# Variants of a minibinder against a SWIM-type domain-containing protein

Target, a SWIM-type domain-containing protein from Betaproteobacteria: METIQFSVQGSAAVPYEVTFIRDEDGLIAVCTCSAGTMGASCKHRVSIFEGNRADIVSANIEQVATVASWLSDSPIAACLDEITVAERELERAKKQVSAAKKRLGAVMAGKQ

Starting binder: SFARFLDISYPRAVHLRQSPSEADRRRALALARRGHAALKELLRRFPGGGLTREQRVLARVNAELFSIQIEKKEREMAQ

Backbone model:
């Protein structure tokens, strides 16, 4: 079992503890923030998987690369990829709505 | 039962640890020690067959979390 823990400055005065555990059973990430304790995803874990070191206040910043390397072929990586694809589709749809509203505004103003 | 120990586990200890009260912070350490001991006993009692894979992972992960919390506090108190 391999364990890496970071202290991450969030919105609270006391930094959050963000823990990554790898063993034969897989990859687990736990955060003490409100979302993490309620069983939801949080940016504190996702940011570290993405290689972001900006809010880490513990001395082990170099271990971010090790944690990011643990994603390969994991179920967590598959979920993150699924979110990325869905976000791209959402952004495309938002742009389509914006364009349609622009056309509507022109039509209502008598521009065809 | 063991389910009760999981219910008193890491989230409750975290809540108490964040208290401005030193008595509450000491209680958080006591709960972490109890949680760690209970989870280690569970894993000893059911080494291969009495737990689902998910239950075994949950027990091992929470035991590790309590271990880290205990080690940090013991190191702080030794200063």
């Amino acid at each position: 079992m391999e364990t890496i823990q970071f202290s991450v400055q969030g919105s609270a005065a006391v930094p959050y503890e963000v823990t990554f555990i790898r063993d034969e059973d897989g990859l687990i990430a736990v955060c003490t923030c409100s979302a993490g304790t309620m069983g939801a995803s949080c940016k504190h874990r996702v940011s570290i998987f993405e290689g972001n070191r900006a809010d880490i206040v513990s001395a082990n910043i170099e271990q971010v690369a090790t944690v990011a390397s643990w994603l390969s072929d994991s179920p967590i990586a598959a979920c993150l990829d699924e979110i990325t694809v869905a976000e791209r589709e959402l952004e495309r749809a938002k742009k389509q709505v914006s364009a349609a509203k622009k056309r509507l505004g022109a039509v209502m103003a008598g521009k065809q | 039962s063991f389910a009760r120990f999981l219910d008193i586990s890491y989230p409750r200890a975290v809540h108490l640890r964040q208290s401005p009260s030193e008595a509450d912070r000491r209680r958080a350490l006591a709960l972490a020690r109890r949680g760690h001991a209970a989870l280690k006993e569970l894993l000893r009692r059911f080494p291969g067959g009495g737990l689902t894979r998910e239950q075994r992972v949950l027990a091992r992960v929470n035991a590790e979390l309590f271990s880290i919390q205990i080690e940090k506090k013991e190191r702080e108190m030794a200063q």

All structures and binding outcomes here are computed rather than measured, reflecting how a prediction model rates each variant's interface.

## R17K, V57F, L65T

Problem: How does the starting binder, our first incumbent, respond to R17K in helix 1 with V57F and L65T in helix 3?

Solution: It is predicted to bind far worse. Originally, R17 forms a salt bridge with target E17, V57 touches target D25 and I28, and L65 rests against target T19 and V30. The variant cannot be placed reliably. Smaller, polar threonine might weaken the packing, but no change is isolated.

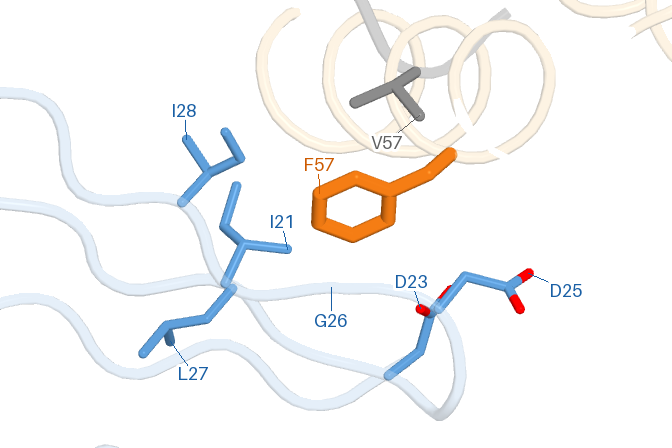
V57F (old side chain gray, new orange) near target D23, D25 and I28 (blue). Throughout, dashed lines are the polar contacts of just the one model drawn; the text counts only contacts that most of the models share.

## I68A

Problem: What does I68A do in helix 3?

Solution: The variant scores far below the incumbent and has no dependable placement. I68 only grazes target T3, Q5 and T19, so contacts explain little. Its hydrophobic bulk may support neighboring side chains.

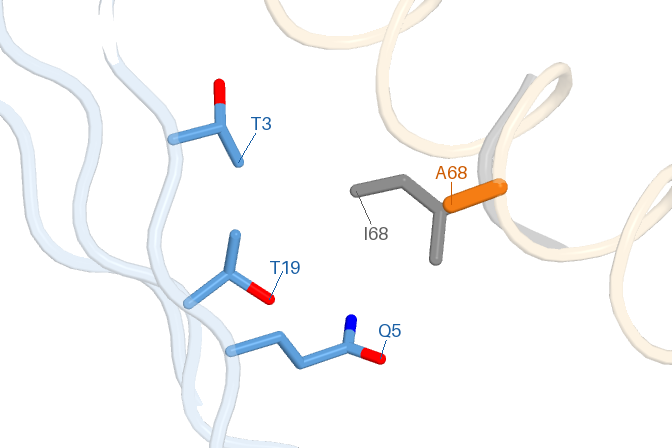
I68A, overlaid on the incumbent's pose, near target T3, Q5 and T19.

## R17Y, R53H, K72R

Problem: How does R17Y fare with helix 3 changes R53H and K72R?

Solution: Predicted binding is worse. In the incumbent, R17 and R53 pair with acidic target E17 and D25, while K72 hydrogen-bonds to target Q5. Removing positive charges may hurt, but the variant's position is too uncertain to tell.

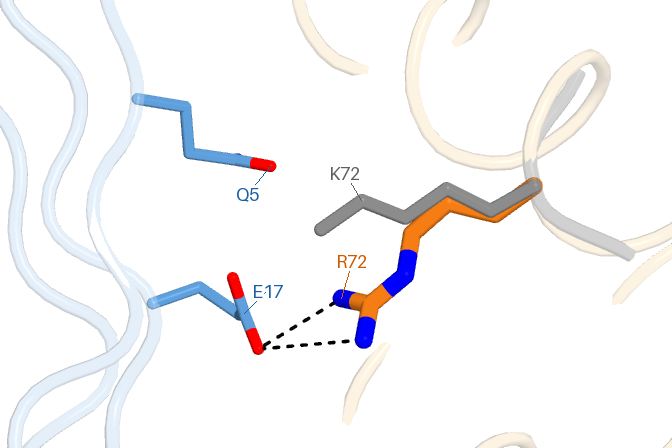
K72R beside target Q5 and E17.

## P11T, N62F

Problem: What follows from P11T in helix 1 and N62F in helix 3?

Solution: The variant scores above the incumbent and replaces it. Neither original residue makes steady contact. Now T11 meets target T32 and T37, and F62 and binder Y10 settle against target V30, although binder E64 loses its hydrogen bond to target T3 and packing against I21. Removing proline may steady the helix, and phenylalanine suits a hydrophobic valine; either could contribute.

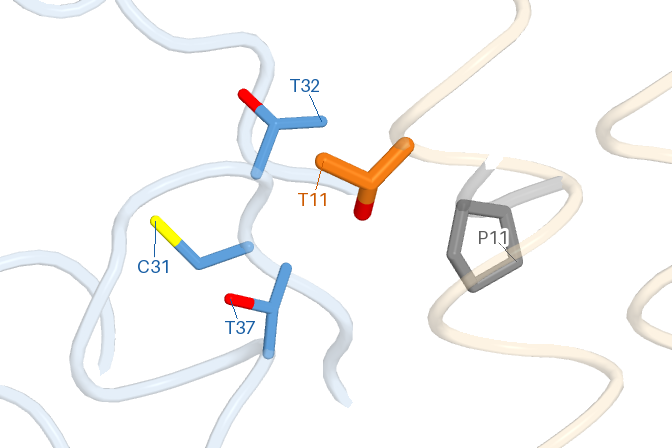
P11T near target C31, T32 and T37.

## V57R

Problem: What happens when V57R introduces a charge?

Solution: This variant is predicted to bind better and becomes the incumbent. Valine touches only target D25. Arginine keeps that contact, reaches target I28, forms a salt bridge with D23 and hydrogen-bonds to the G26 backbone. Its long, positive side chain appears well matched to this acidic loop.

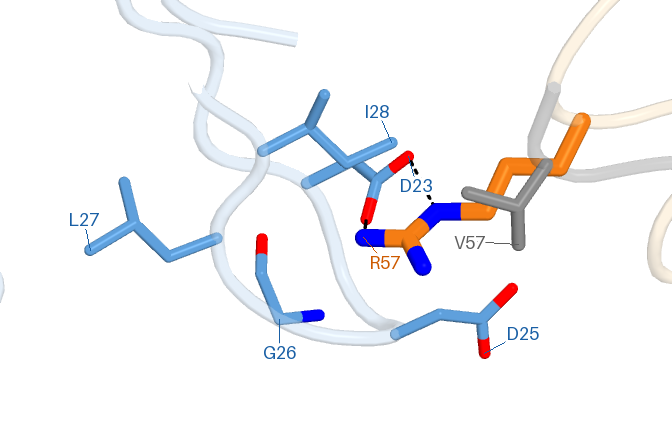
V57R beside target D23, D25, G26 and I28.

## K73S

Problem: How does K73S, late in helix 3, compare?

Solution: It scores above the incumbent and is carried forward. Neither lysine nor serine consistently touches the target, so contacts do not explain the gain.

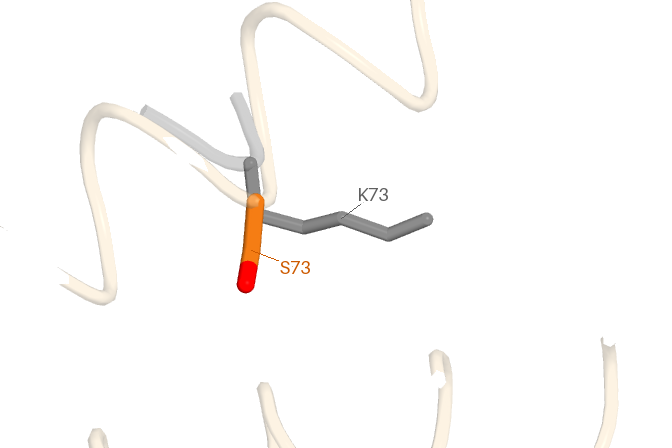
K73S, with no target residue close enough to show.

## R57K

Problem: What is the effect of R57K?

Solution: The variant is predicted to bind worse. Lysine retains the salt bridge to target D23, the G26 hydrogen bond and the I28 contact, but stops packing against D23 and D25. Binder R60 gains a salt bridge to target D23 without making up the difference. Arginine's broad, flat tip may matter beyond its charge.

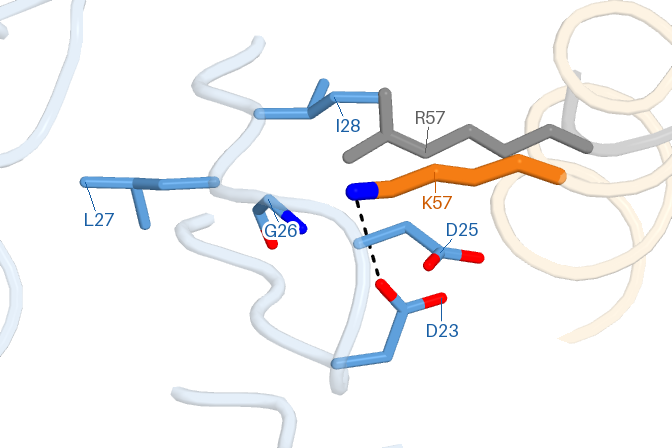
R57K beside target D23, D25, G26 and I28.

## V61E

Problem: Where does V61E, in helix 3, rank?

Solution: It falls far below the incumbent, with no trustworthy bound arrangement. Valine lies against target I21, a hydrophobic strand residue. Burying a negative charge there is probably costly.

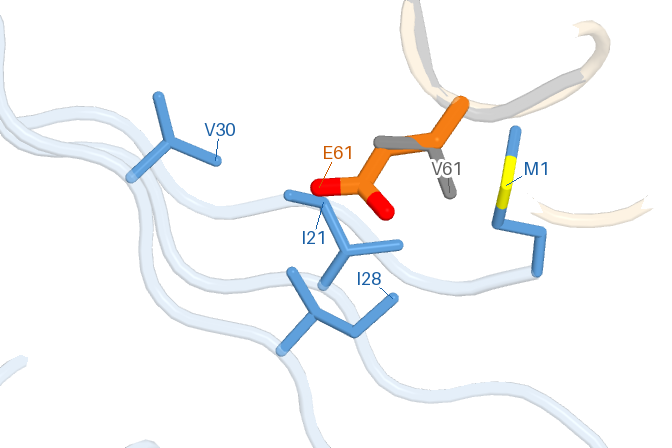
V61E, overlaid on the incumbent's pose, near target I21, I28 and V30.

## R27L

Problem: What does R27L do in helix 2?

Solution: Predicted binding is about unchanged, and the incumbent stays. Neither residue engages the target steadily. Binder D7 loses contact with target T37 at no evident cost.

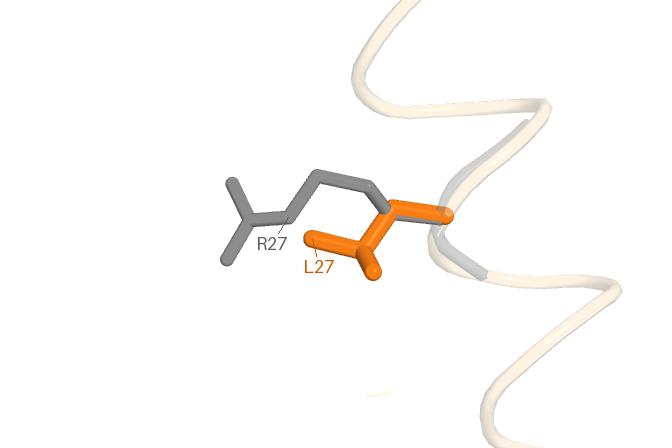
R27L, with no target residue nearby.

## V61I

Problem: How does V61I compare?

Solution: It scores about level with the incumbent, which stays. Isoleucine keeps valine's contact with target I21 and adds I28. This hydrophobic patch seems to accept the extra carbon without rewarding it.

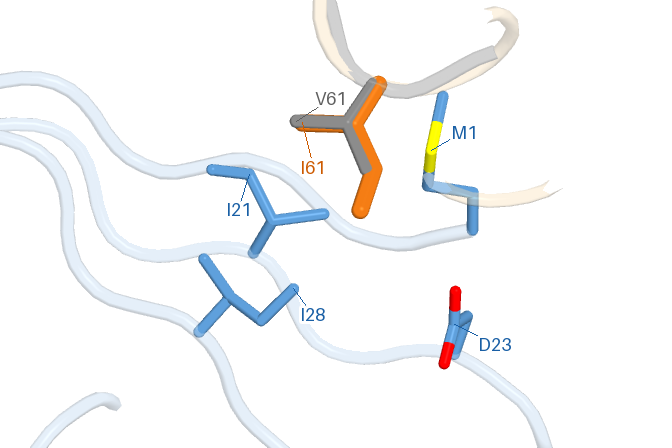
V61I near target I21 and I28.

## K72Y

Problem: What follows from K72Y?

Solution: The variant is predicted to bind far worse. Tyrosine preserves lysine's hydrogen bond to target Q5 but loses its salt bridge to E17. Binder D7 and E64 also lose packing against target T37 and T3, respectively. The bulky ring may fit poorly, perhaps compounding the loss of charge.

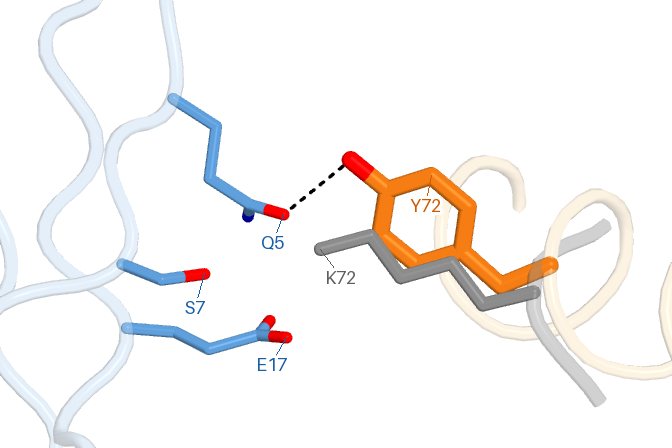
K72Y beside target Q5, S7 and E17.

## Q18N, R53M, Q69R

Problem: How does Q18N in helix 1 fare with R53M and Q69R in helix 3?

Solution: Together they score far below the incumbent. The shorter N18 still touches target V14 but loses the hydrogen bond to the P15 backbone. Uncharged M53 gives up the salt bridge to target D25, while position 69 shifts from brushing target Q5 to brushing E17. The lost polar contacts are plausible causes, though neither is isolated.

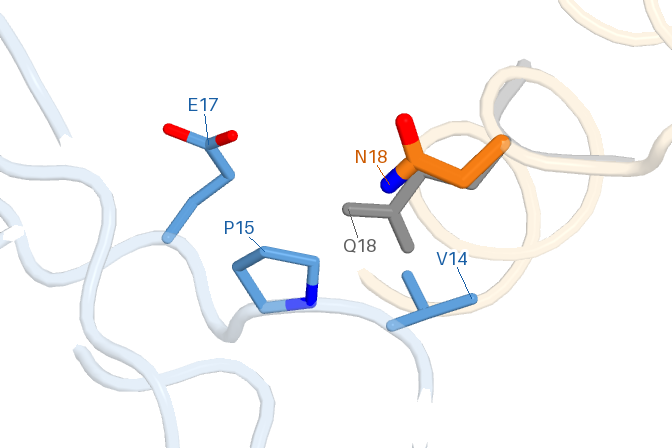
Q18N near target V14, P15 and E17.

## D7F, R53K, V61M

Problem: What happens with D7F in helix 1, plus R53K and V61M?

Solution: Predicted binding is far worse. Position 7 trades target T37 for V30, and M61 touches target I28 as well as I21, while binder R57 loses its own I28 contact. K53, though positive, no longer pairs with target D25. Lysine's shorter reach or crowding by methionine could contribute, but the changes cannot be separated.

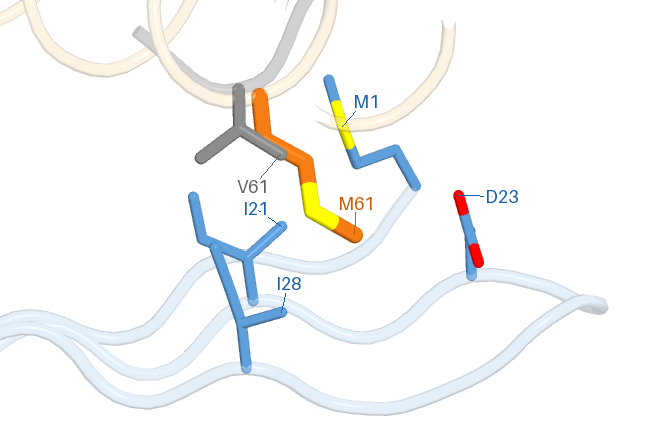
V61M near target I21, D23 and I28.

## R17Y

Problem: What does R17Y do alone?

Solution: It roughly ties with the incumbent and is not kept. The salt bridge to target E17 disappears without replacement, so it seems dispensable here, perhaps because binder K72 also pairs with that glutamate.

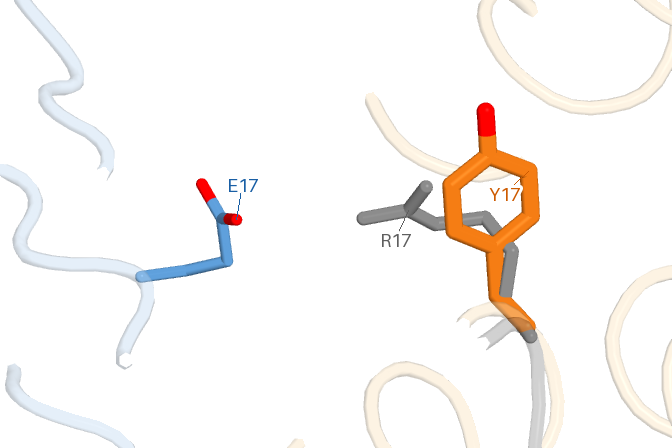
R17Y beside target E17.

## D7R, E64A, Q69E

Problem: How does D7R fare with E64A and Q69E in helix 3?

Solution: The variant is predicted to bind better and takes over as incumbent. Where D7 simply touches target T37, R7 also hydrogen-bonds to its backbone and reaches G39. Binder T11 gains a hydrogen bond to target T37, while binder R4 releases target M38. A64 gives up packing against target M1 and T3, merely skimming M1, and E69 grazes target E17 instead of Q5. The bonds around target T37 may explain the gain, but credit belongs to the combination.

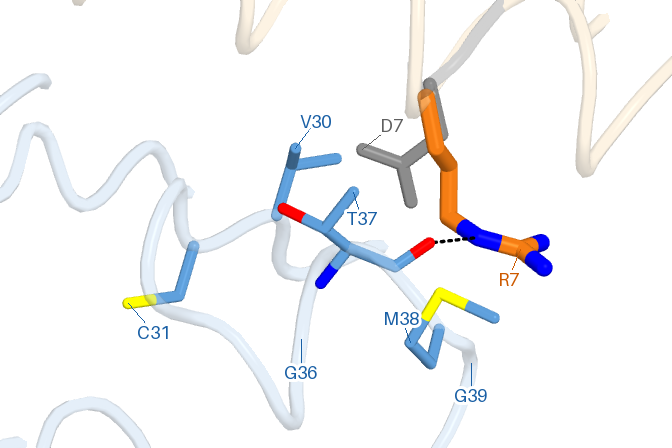
D7R near target T37, M38 and G39.

## R57H, R60L

Problem: Where do R57H and R60L, a helical turn apart, rank?

Solution: They score about even with the incumbent, which stays. Histidine replaces the salt bridge to target D23 with a hydrogen bond and nestles against D23, D25, G26 and I28. Position 60 grazes target M1 either way. This fits the idea that a flat, polar group suits the loop.

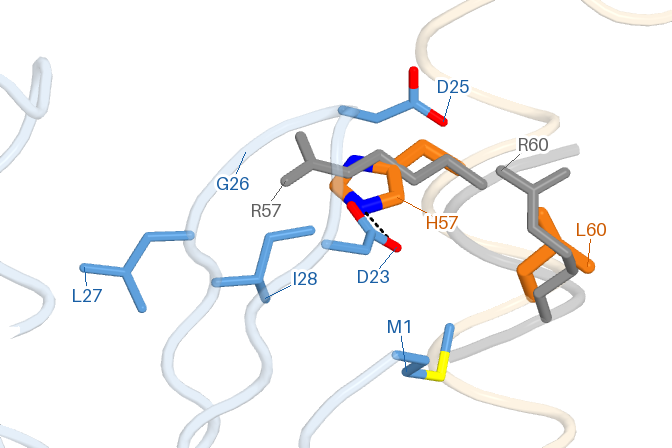
R57H and R60L near target M1, D23, D25 and I28.

## H15Y, K72T

Problem: What follows from H15Y in helix 1 with K72T?

Solution: Predicted binding hardly moves, so neither is kept. H15 only brushes target T32, whereas Y15 packs against it and hydrogen-bonds to its backbone. T72 loses lysine's links to target Q5 and E17, and binder R53 loses its salt bridge to target D25. Gains may offset losses, or those links may be dispensable.

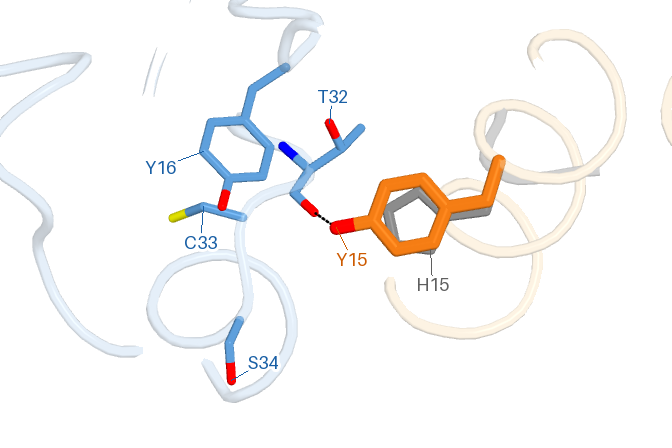
H15Y near target T32, C33 and S34.

## Y10N

Problem: What is the effect of Y10N in helix 1?

Solution: The variant scores about the same, leaving the incumbent in place. Tyrosine hydrogen-bonds to target Q5 and covers V30 and T32, which asparagine scarcely reaches. The contacts do not explain this tolerance.

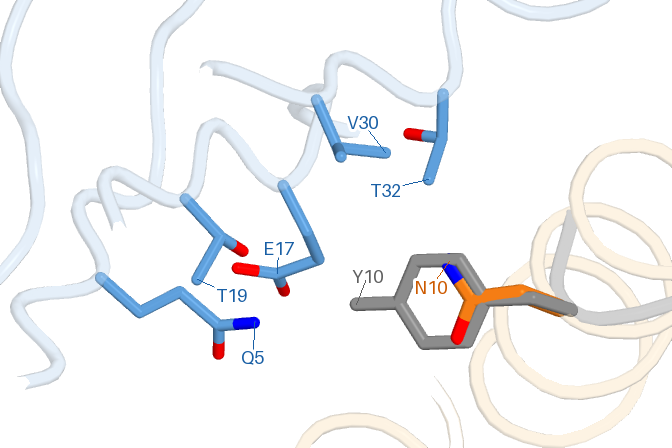
Y10N near target Q5, V30 and T32.

## P11T, N62F, V57R, K73S, D7R, E64A and Q69E together

The best design overall carries these changes and is predicted to bind far better than the start.

Its sequence: SFARFLRISYTRAVHLRQSPSEADRRRALALARRGHAALKELLRRFPGGGLTREQRRLARVFAALFSIEIEKSEREMAQ

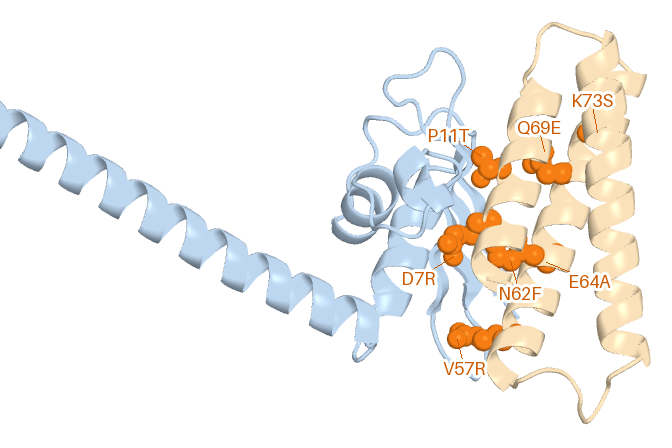
The final complex, with the target pale blue, the binder pale orange and changed side chains as orange spheres.

## What this target wants

The predictions favor hydrophobic side chains on binder helix 3, with V61, F62 and L65 covering target I21, V30 and T19, and isoleucine retained at 68. Facing the target's acidic D23–D25 loop, they favor arginine at 57, although histidine is tolerated alongside R60L. Arginine also seems preferable at 53, but that evidence comes only from combined changes.

On helix 1, the favored design places hydrogen-bonding R7 and T11 against target T37, and Q18 against the target P15 backbone. Binder Y10 and R17 are each replaceable despite their contacts, while S73 is favored without any. Lysine suits position 72, near target Q5 and E17, though threonine is tolerated alongside H15Y.

The predictions argue against glutamate at 61, alanine at 68, tyrosine at 72 and, less strongly, lysine at 57.